Nanobody variants against N(4)-acetylcytidine amidohydrolase

The binder covers a surface of Klebsiella pneumoniae N(4)-acetylcytidine amidohydrolase made largely of loops, with some strand and helix, where aromatic side chains lie among acidic ones.

Target sequence: MQANDITFFQRFQEDILAGRKTITIRDAAESHFKPGDVLRVGRYEDDGYFCTIAVTATSTVTLDTLTEEHARQENMTLEQLRQVIMEIYPAEDRFYVIEFKRL

Starting nanobody: EVQLVESGGGLVKPGGSLRLSCAASGRLSDMNYTAWFRQAPGKEREFVSAIKKFGRTSYADSVKGRFTISRDNAKNSLYLQMNSLRAEDTAVYYCAASYSLSGRFDERYFKYWGQGTLVTVSS

Modelled complex:
């Protein structure tokens, strides 16, 4: 039917649905989202739609400028957050924070 | 930095087959998407097929049942087997790769691109 606008790894689905994860951190390929955008969200693994989110804010960071607040919004420790980003984006140094709320 | 080089393009008659290859310098197994796009003369570049990190594949409707994408992680290569070729398959074919987690296959979500290989389907 409709394609998803953004996906997340399945392991993050519960945290997104529960409101424990309210940001995502992406590379430049996903730097075009703007506050007010309404996005269909799916699982990366099977493309299954599971919710809709509204983008509330965007900003930029590097691994060195991540904060404890970013880590809290991701529902992990700052060290865990850095590790997850390096695992997903091993060759990147500039990232885009997309803050959202579940609709 | 990932560099991608396509090969295997050429002239083929309608109904024929070709296999395209894409050799990569970085590990394709680390990419969330690896894909083939194509661009016919005078047209926008369009999605053909993608394979995800864990092997799930996607195809444009126009090529389903005729084209097969595959990846050989040991050879660090992406392939496109094209069967039952038609004149409308004539295009420059591009290999592409991305760390993006987009649910869409718009070319803007792909960071790394090869130079393209020409496929001509003609009588």
């Amino acid at each position: 039917m409709q394609a998803n606008d953004i996906t997340f790894f399945q392991r993050f689905q519960e945290d997104i649905l529960a409101g424990r994860k309210t940001i995502t951190i992406r590379d430049a390929a996903e730097s075009h989202f703007k506050p007010g955008d309404v996005l269909r969200v799916g699982r990366y693994e099977d493309d299954g739609y599971f919710c809709t989110i509204a983008v509330t804010a965007t900003s930029t960071v590097t691994l060195d400028t991540l904060t404890e607040e970013h880590a809290r919004q991701e529902n992990m420790t700052l060290e865990q957050l850095r590790q997850v980003i390096m695992e997903i984006y091993p060759a990147e140094d500039r990232f885009y924070v997309i803050e959202f709320k579940r609709l | 930095e990932v560099q991608l080089v396509e090969s295997g393009g050429g002239l083929v008659k309608p109904g024929g087959s070709l296999r395209l290859s894409c050799a990569a310098s970085g590990r394709l197994s680390d990419m969330n998407y690896t894909a083939w796009f194509r661009q016919a003369p005078g047209k926008e570049r369009e999605f053909v097929s993608a394979i995800k990190k864990f092997g799930r594949t996607s195809y444009a409707d126009s090529v389903k049942g005729r084209f097969t994408i595959s990846r050989d992680n040991a050879k660090n290569s992406l392939y496109l087997q094209m069967n039952s070729l038609r004149a409308e398959d004539t295009a420059v074919y591009y290999c592409a790769a991305s760390y993006s987690l987009s649910g869409r296959f718009d070319e803007r979500y792909f960071k790394y691109w090869g130079q393209g290989t020409l496929v001509t389907v003609s009588s």

All structures here are computer models, and the outcomes are predictions drawn from them rather than measurements. Residues are numbered sequentially along each chain, without an antibody scheme.

Initially, the binder's CDR1 and CDR2 loops gather around target Tyr44, while CDR3 reaches target Thr7, His32, Pro90 and their neighbours. Each variant is made from, and compared with, the best design so far, called the parent.

1. In CDR3, Ser100 grazes target Ala29 and Glu30, and Tyr109 contacts target Glu30 and His32. Binder Leu101 lies against target Phe9, Arg26 and Tyr44, its backbone hydrogen bonding to Thr7 and Glu30. Does S100A/L101R/Y109S improve binding?

Prediction: No, binding is on a par, and the parent stays. Arg101 adds a hydrogen bond to target Tyr89 but approaches positively charged Arg26. Ala100 meets target Glu30, while Ser109 loses the tyrosine's contacts. Gains and losses may cancel.

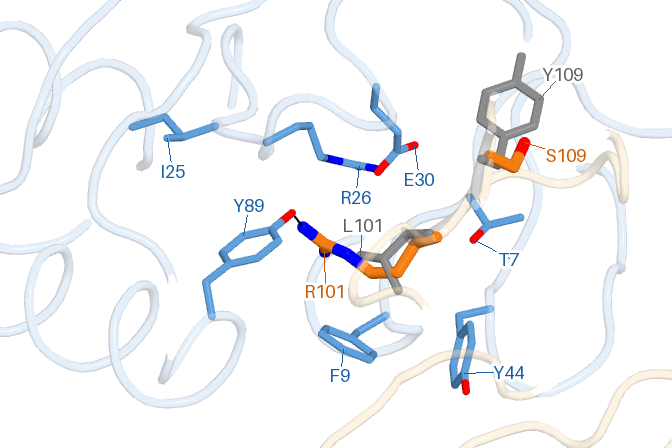
L101R/Y109S near target Arg26, Glu30 and Tyr89, with old side chains gray, new ones orange and target residues blue. In every panel, a dashed line is a polar contact in that particular model; some don't hold up in repeat predictions, and the text doesn't count them.

2. Asn32 and Tyr33 in CDR1 rest against target Tyr44. Arg56 in CDR2 hydrogen bonds to target Asp46 and forms a salt bridge with Asp47. What is the verdict on N32L/Y33V/R56L?

Prediction: Favourable; modelled binding goes up, and this becomes the parent. Leu32 retains target Tyr44 and adds Phe9, Val33 makes no steady contact, and Leu56 simply leans on target Asp46. Binder Lys52 also loses its salt bridge to target Asp47. Leucine's nonpolar fit against aromatic rings may outweigh the losses, though no edit is isolated.

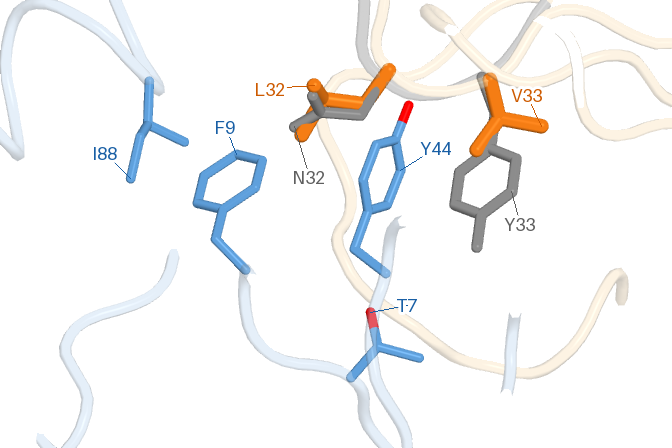
N32L/Y33V beside target Phe9 and Tyr44.

3. In CDR3, Ser100 brushes target Glu30, Leu101 engages target Thr7, Phe9, Arg26 and Tyr44, and Gly103 skims target Ala3 through Thr7. How does affinity change with S100L/L101H/G103S?

Prediction: Predicted affinity falls steeply. The binder cannot be placed reliably, so no contacts explain the drop. Enlarging the residues around position 101 may disturb the loop.

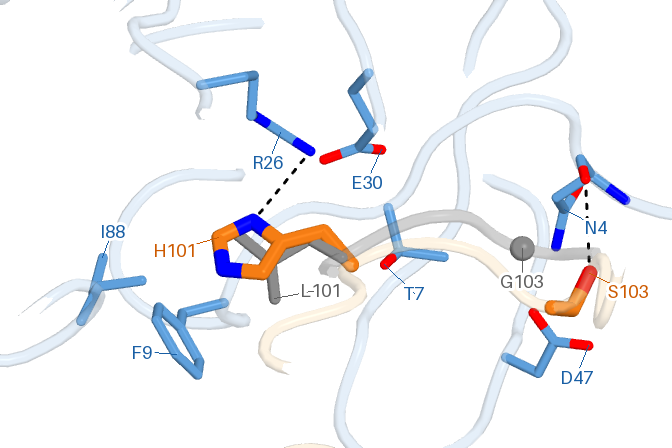
L101H/G103S with target Asn4, Thr7, Phe9 and Arg26.

4. Binder Leu101 pairs backbone to backbone with target Thr7, while neighbouring Ser102 lightly touches target Asp5, Thr7 and Glu30. Is binding impaired by L101H/S102Y?

Prediction: Yes, computed binding is impaired. His101 still hydrogen bonds to target Thr7 but loses the backbone pairing and the contact with Arg26. Tyr102 bonds to target Asp27 and lies against Ala29 and Glu30. These additions apparently cannot make up for the loop's altered seating.

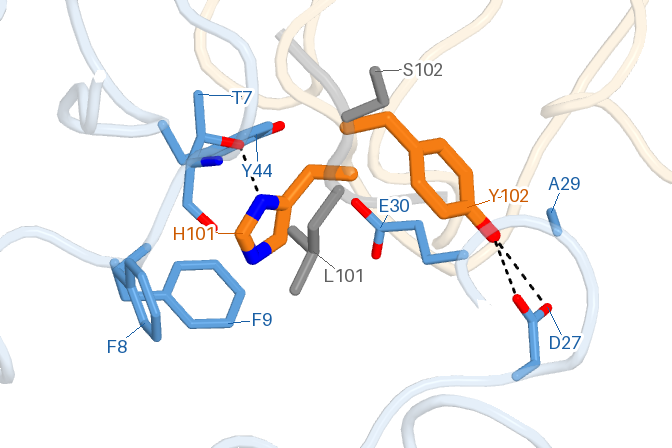
L101H/S102Y among target Thr7, Phe9, Asp27 and Glu30.

5. Tyr99 in CDR3 rests on target Tyr89 and Pro90, while binder Ser100 and Ser102 make only glancing contacts, including with target Glu30. Would Y99R/S100P/S102N bind less well than the parent?

Prediction: Yes, it is expected to bind far less well. Arg99 retains target Pro90, Pro100 meets target Asp27, Ala29 and Tyr89, and Asn102 meets target Glu30. However, binder Leu101 loses its backbone pairing with target Thr7. Proline restricts backbone geometry and may reshape the loop, but its effect is not separated here.

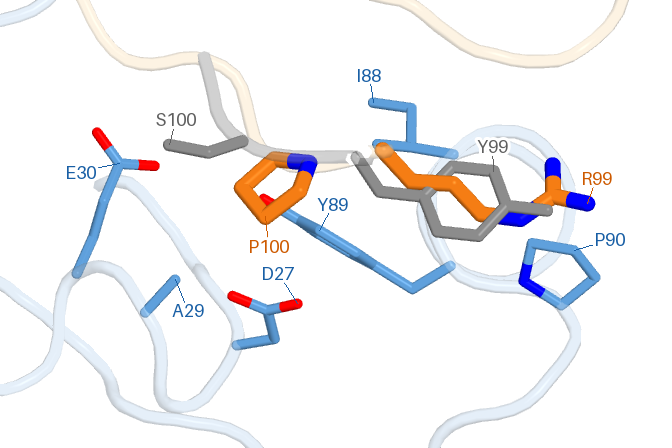
Y99R/S100P near target Asp27, Ala29, Tyr89 and Pro90.

6. Leu56 in CDR2 contacts target Asp46, and Tyr99 in CDR3 contacts target Tyr89 and Pro90. Does L56S/Y99R improve, impair or maintain binding?

Prediction: It likely improves binding, and both edits carry forward. Arg99 keeps target Pro90 and hydrogen bonds to the backbone of Ile88, while Ser56 only grazes target Glu45. Arginine plausibly suits an available carbonyl at the helix end, though either edit could supply the gain. The drop in variant 5 now seems more attributable to its serine replacements.

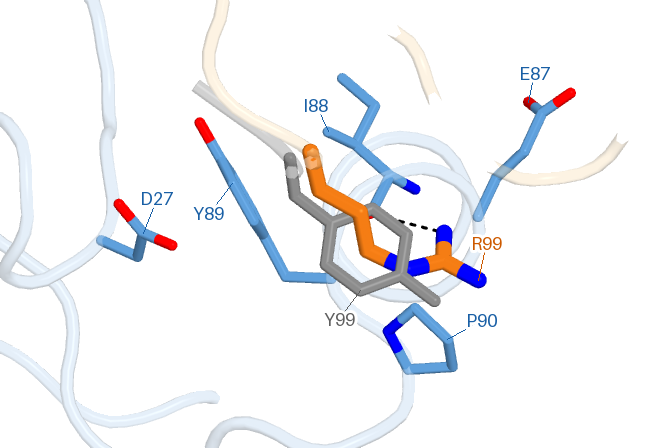
Y99R beside target Ile88, Tyr89 and Pro90.

7. Binder Leu101 sits among target Phe9, Arg26 and Tyr44, its backbone bonded to Thr7. Does L101R alone improve binding over the parent?

Prediction: Yes, modelled binding improves slightly, making this the parent. Arg101 keeps target Thr7, Phe9 and Arg26, gives up Tyr44, and hydrogen bonds to Tyr89 and the Ile25 backbone. Its long stem can pack much as leucine does while its tip reaches polar partners. Repulsion from target Arg26 may limit the benefit.

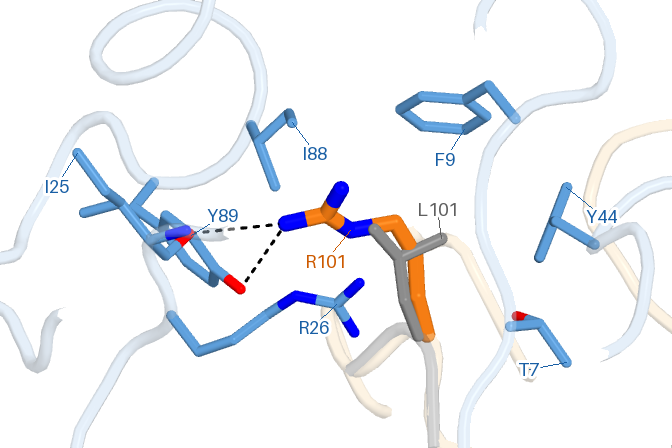
L101R among target Phe9, Ile25, Arg26 and Tyr89.

8. Ser56 in CDR2 skims target Glu45 and Asp47. In CDR3, Arg101 bonds to target Thr7, Ile25 and Tyr89, and Lys111 forms a salt bridge with target Glu92. What verdict does S56G/R101N/K111H earn?

Prediction: Unfavourable; computed binding goes down sharply. No dependable arrangement of the complex emerges, leaving only chemical inference: asparagine lacks arginine's reach, and histidine, mostly uncharged, is a poorer partner for glutamate.

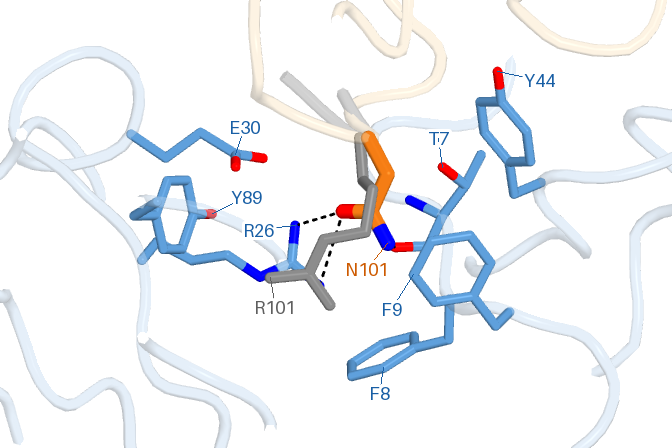
R101N with target Thr7, Phe9, Arg26 and Tyr89.

9. Binder Arg101 lies along target Phe9 and Arg26 and bonds to Thr7, Ile25 and Tyr89. What happens to affinity with R101Y?

Prediction: Predicted affinity falls greatly. Tyr101 contacts target Thr7, Tyr44 and Asp47, abandoning the backbone pairing and arginine's other partners. Binder Arg99 and Arg108 lose contacts too, suggesting that the rigid ring fits poorly and displaces much of CDR3.

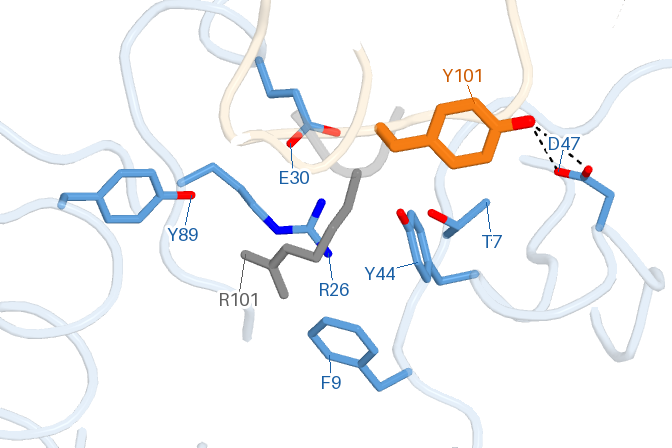
R101Y near target Thr7, Tyr44 and Asp47.

10. Phe54 in CDR2 lies against target Tyr44. Does F54Y impair binding?

Prediction: No, modelled binding is preserved, and the parent is retained. Tyr54 keeps the same contact with target Tyr44. The ring probably does the work, since the added hydroxyl finds no hydrogen-bond partner on the target.

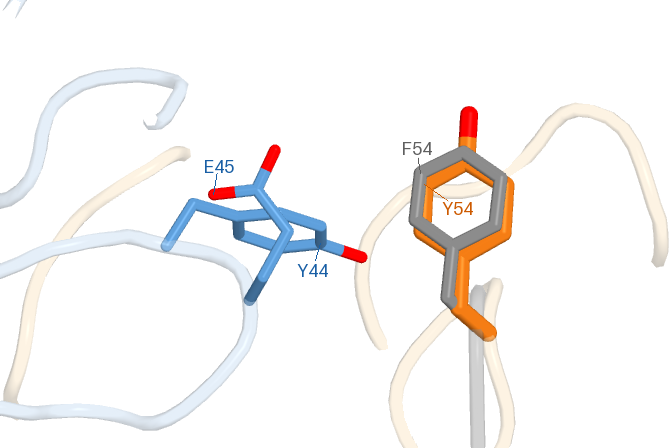
F54Y beside target Tyr44 and Glu45.

11. Leu32 in CDR1 touches target Phe9 and Tyr44, and Arg99 in CDR3 engages target Ile88 and Pro90. Would L32W/R99H bind less well than the parent?

Prediction: Yes, it is expected to bind much less well. Trp32 keeps leucine's partners and adds target Ile88, while His99 rests on target Tyr89 and Pro90 without bonding to Ile88. Binder Arg101 loses target Ile25, Arg26 and Tyr89. The bulky tryptophan may crowd it out of place, although R99H could contribute.

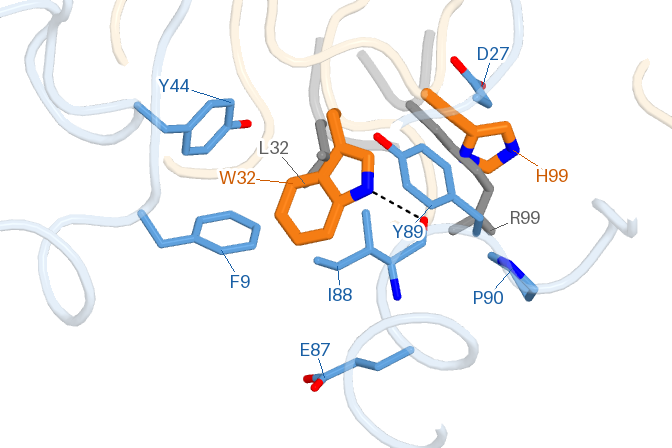
L32W/R99H among target Phe9, Tyr44, Ile88 and Pro90.

12. Ser102 and Gly103 in CDR3 pass lightly over target Asp5, Ile6 and Thr7. Is S102T/G103Y likely to improve, impair or maintain binding?

Prediction: It likely impairs binding severely. The Thr102 backbone bonds to target Thr7, and Tyr103 reaches target Asp47. Meanwhile, binder Lys52 loses its salt bridge to that aspartate, present again in this parent, and binder Arg108 leaves target His32. The loop may need glycine's small size or flexibility, though the edits are not separated.

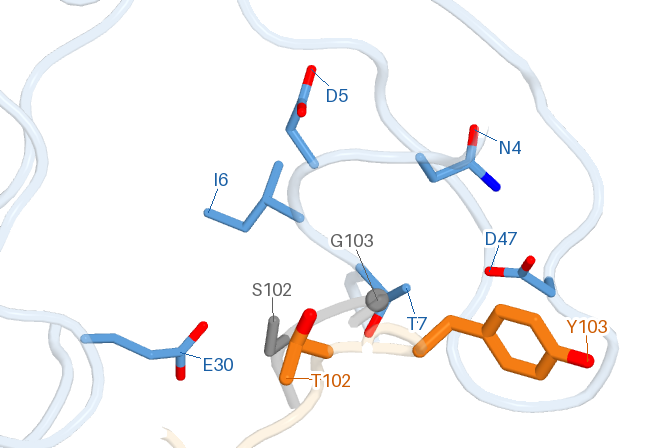
S102T/G103Y near target Asp5, Thr7 and Asp47.

13. In CDR2, Lys52 lies against target Tyr44, bonds to its backbone and pairs with the charge of Asp47, which binder Ser58 grazes. Does K52M/S58H improve on the parent's binding?

Prediction: No, computed binding declines steeply. Met52 retains only the packing against target Tyr44, and His58 remains marginal. Binder Arg101 also loses its bond to target Ile25. Removing lysine's charged tip is the likeliest cause, as methionine replaces only its nonpolar length, but S58H may share responsibility.

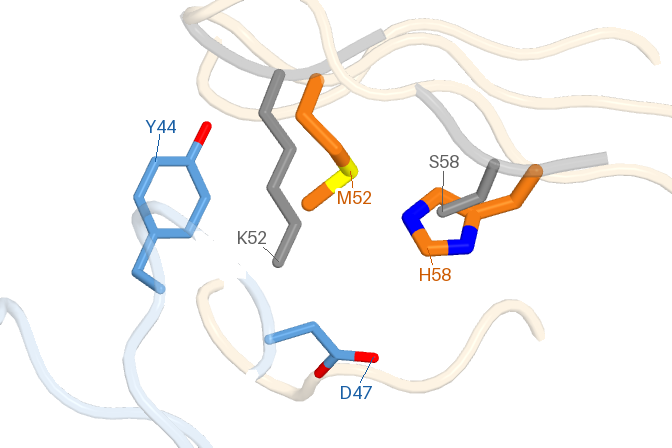
K52M/S58H beside target Tyr44 and Asp47.

14. In CDR3, Ser100 brushes target Glu30, Gly103 skirts target Ala3 through Thr7, and Arg108 leans on target His32. What is the verdict on S100H/G103Q/R108V?

Prediction: Unfavourable; expected binding goes far down. The modelled complex is too uncertain for its contacts to be read. As in variants 3 and 12, a large loss accompanies replacement of Gly103, each time alongside other edits.

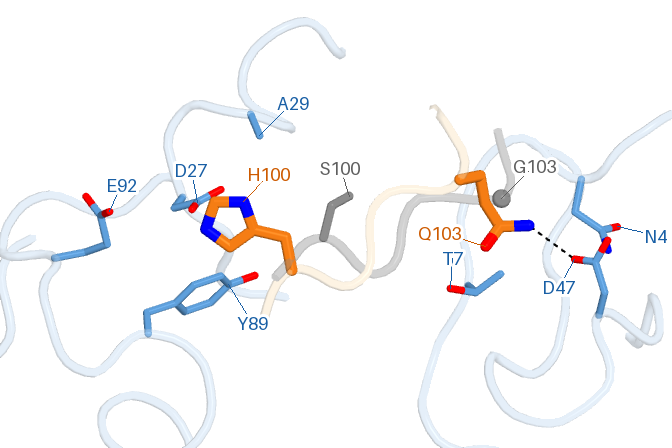
S100H/G103Q with target Asn4, Thr7, Asp27 and Tyr89.

15. In CDR2, the Lys53 backbone bonds to target Tyr44, which binder Phe54 also touches. How does affinity respond to K53W/F54Y?

Prediction: Predicted affinity falls. Trp53 keeps the backbone bond and Tyr54 adds target Glu45, but binder Arg101 loses its bond to target Ile25. Because F54Y alone is neutral, K53W or the combination appears responsible. The local contacts do not show why.

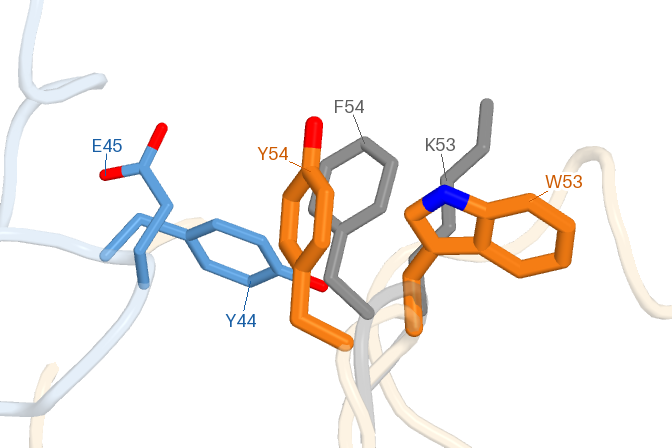
K53W/F54Y beside target Tyr44 and Glu45.

16. Binder Phe54 touches target Tyr44, binder Arg101 bonds to target Thr7, Ile25 and Tyr89, and binder Tyr109 covers target Ala29, Glu30 and His32. Is binding impaired by F54Y/R101L/Y109L?

Prediction: Yes, modelled binding is heavily impaired. Tyr54 adds target Glu45, while Leu101 keeps the target Thr7 pairing but loses Ile25 and Tyr89. Leu109 reaches only target Ala29, and binder Arg108 leaves target His32. The other edits have little effect individually, so suspicion falls on Y109L. Yet variant 1 tolerates Ser109 alongside Arg101, suggesting that the cost depends on context.

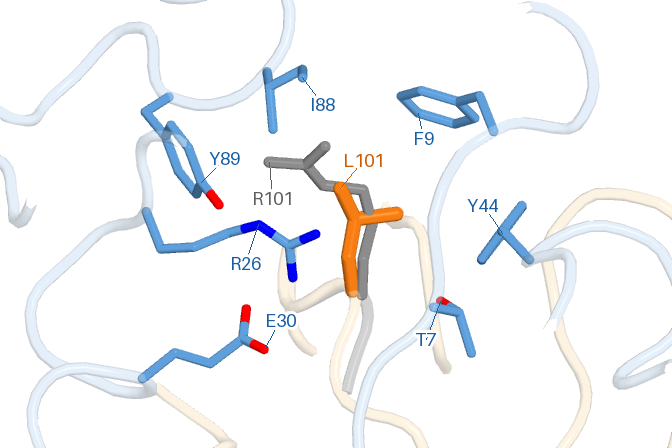
R101L among target Thr7, Phe9, Arg26 and Tyr44.

17. In CDR3, Arg101 reaches from target Thr7 to Tyr89, and Tyr109 lies over target Ala29, Glu30 and His32. Would R101Y/Y109G bind less well than the parent?

Prediction: Yes, it is expected to bind far less well, with no trustworthy placement on the target. R101Y alone already produces a large predicted loss, so this says little about glycine at position 109.

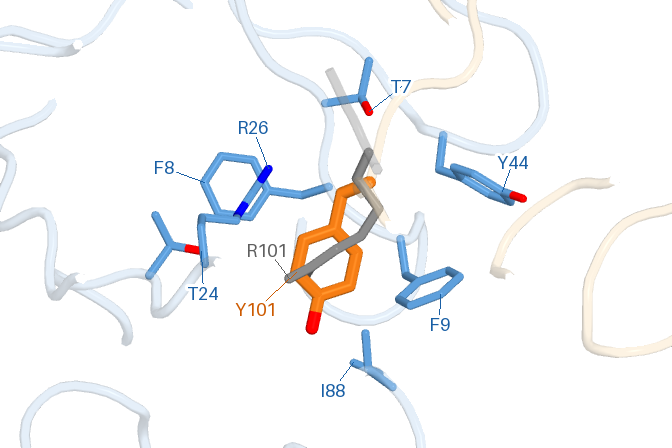
R101Y with target Thr7, Phe9, Arg26 and Tyr44.

18. Binder Arg101 combines packing against target Phe9 and Arg26 with bonds to Thr7, Ile25 and Tyr89. Does R101I improve, impair or maintain binding?

Prediction: It likely impairs binding greatly. Ile101 touches target Phe9, Arg26 and Tyr44, as leucine does, and lacks arginine's side-chain bonds. Unlike leucine in the earlier parents, it also lacks the backbone pairing with target Thr7, though a bond to that residue survives. Binder Arg99 loses its bond to target Ile88. Isoleucine branches close to the backbone, which may distort the loop.

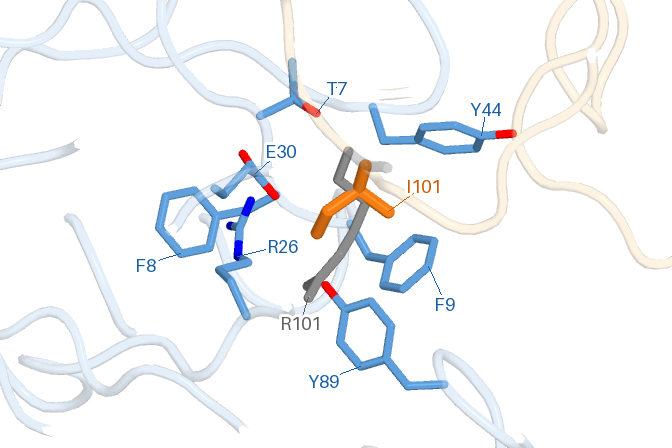
R101I near target Thr7, Phe9, Arg26 and Tyr44.

The best design is variant 7, carrying N32L/Y33V/R56S/Y99R/L101R relative to the start. It is predicted to bind far better than the starting nanobody, and its interface is modelled with confidence.

Final sequence: EVQLVESGGGLVKPGGSLRLSCAASGRLSDMLVTAWFRQAPGKEREFVSAIKKFGSTSYADSVKGRFTISRDNAKNSLYLQMNSLRAEDTAVYYCAASRSRSGRFDERYFKYWGQGTLVTVSS

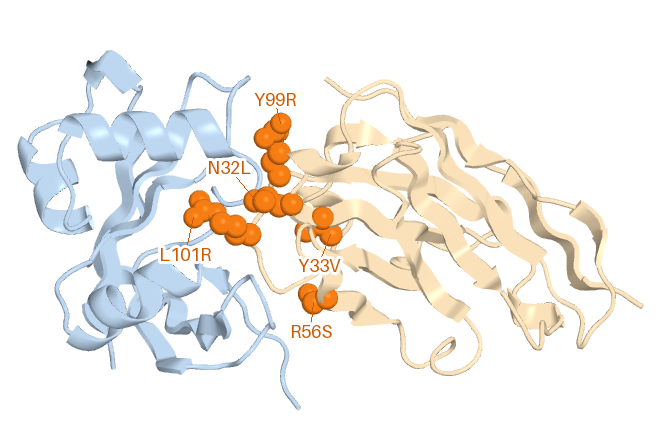
The whole final complex, with the target pale blue, the binder pale orange and side chains that differ from the start as orange spheres.

Against this target, the predictions favour a CDR3 whose backbone pairs with target Thr7 at binder position 101. Arginine fits best there, reaching target Ile25 and Tyr89, with leucine slightly behind. Around target Tyr44, they favour a moderately sized nonpolar residue, leucine, at binder position 32, phenylalanine or tyrosine at 54, and lysine at 52 to pair with target Asp47. Binder Arg99, which bonds to the backbone of target Ile88, is favoured together with binder Ser56. Support for positions 32, 52 and 99 comes from combined edits. The best model also retains salt bridges from binder Arg104 and Lys111 to target Asp5 and Glu92, and binder Arg108 and Tyr109 against target His32, although none is tested alone.

The predictions argue most directly against tyrosine or isoleucine at binder position 101. More tentatively, they discourage replacing Gly103 or Ser102, putting bulky residues or proline at 100, and putting tryptophan at 32 or 53. They favour keeping CDR3 seated over gaining extra contacts that shift it.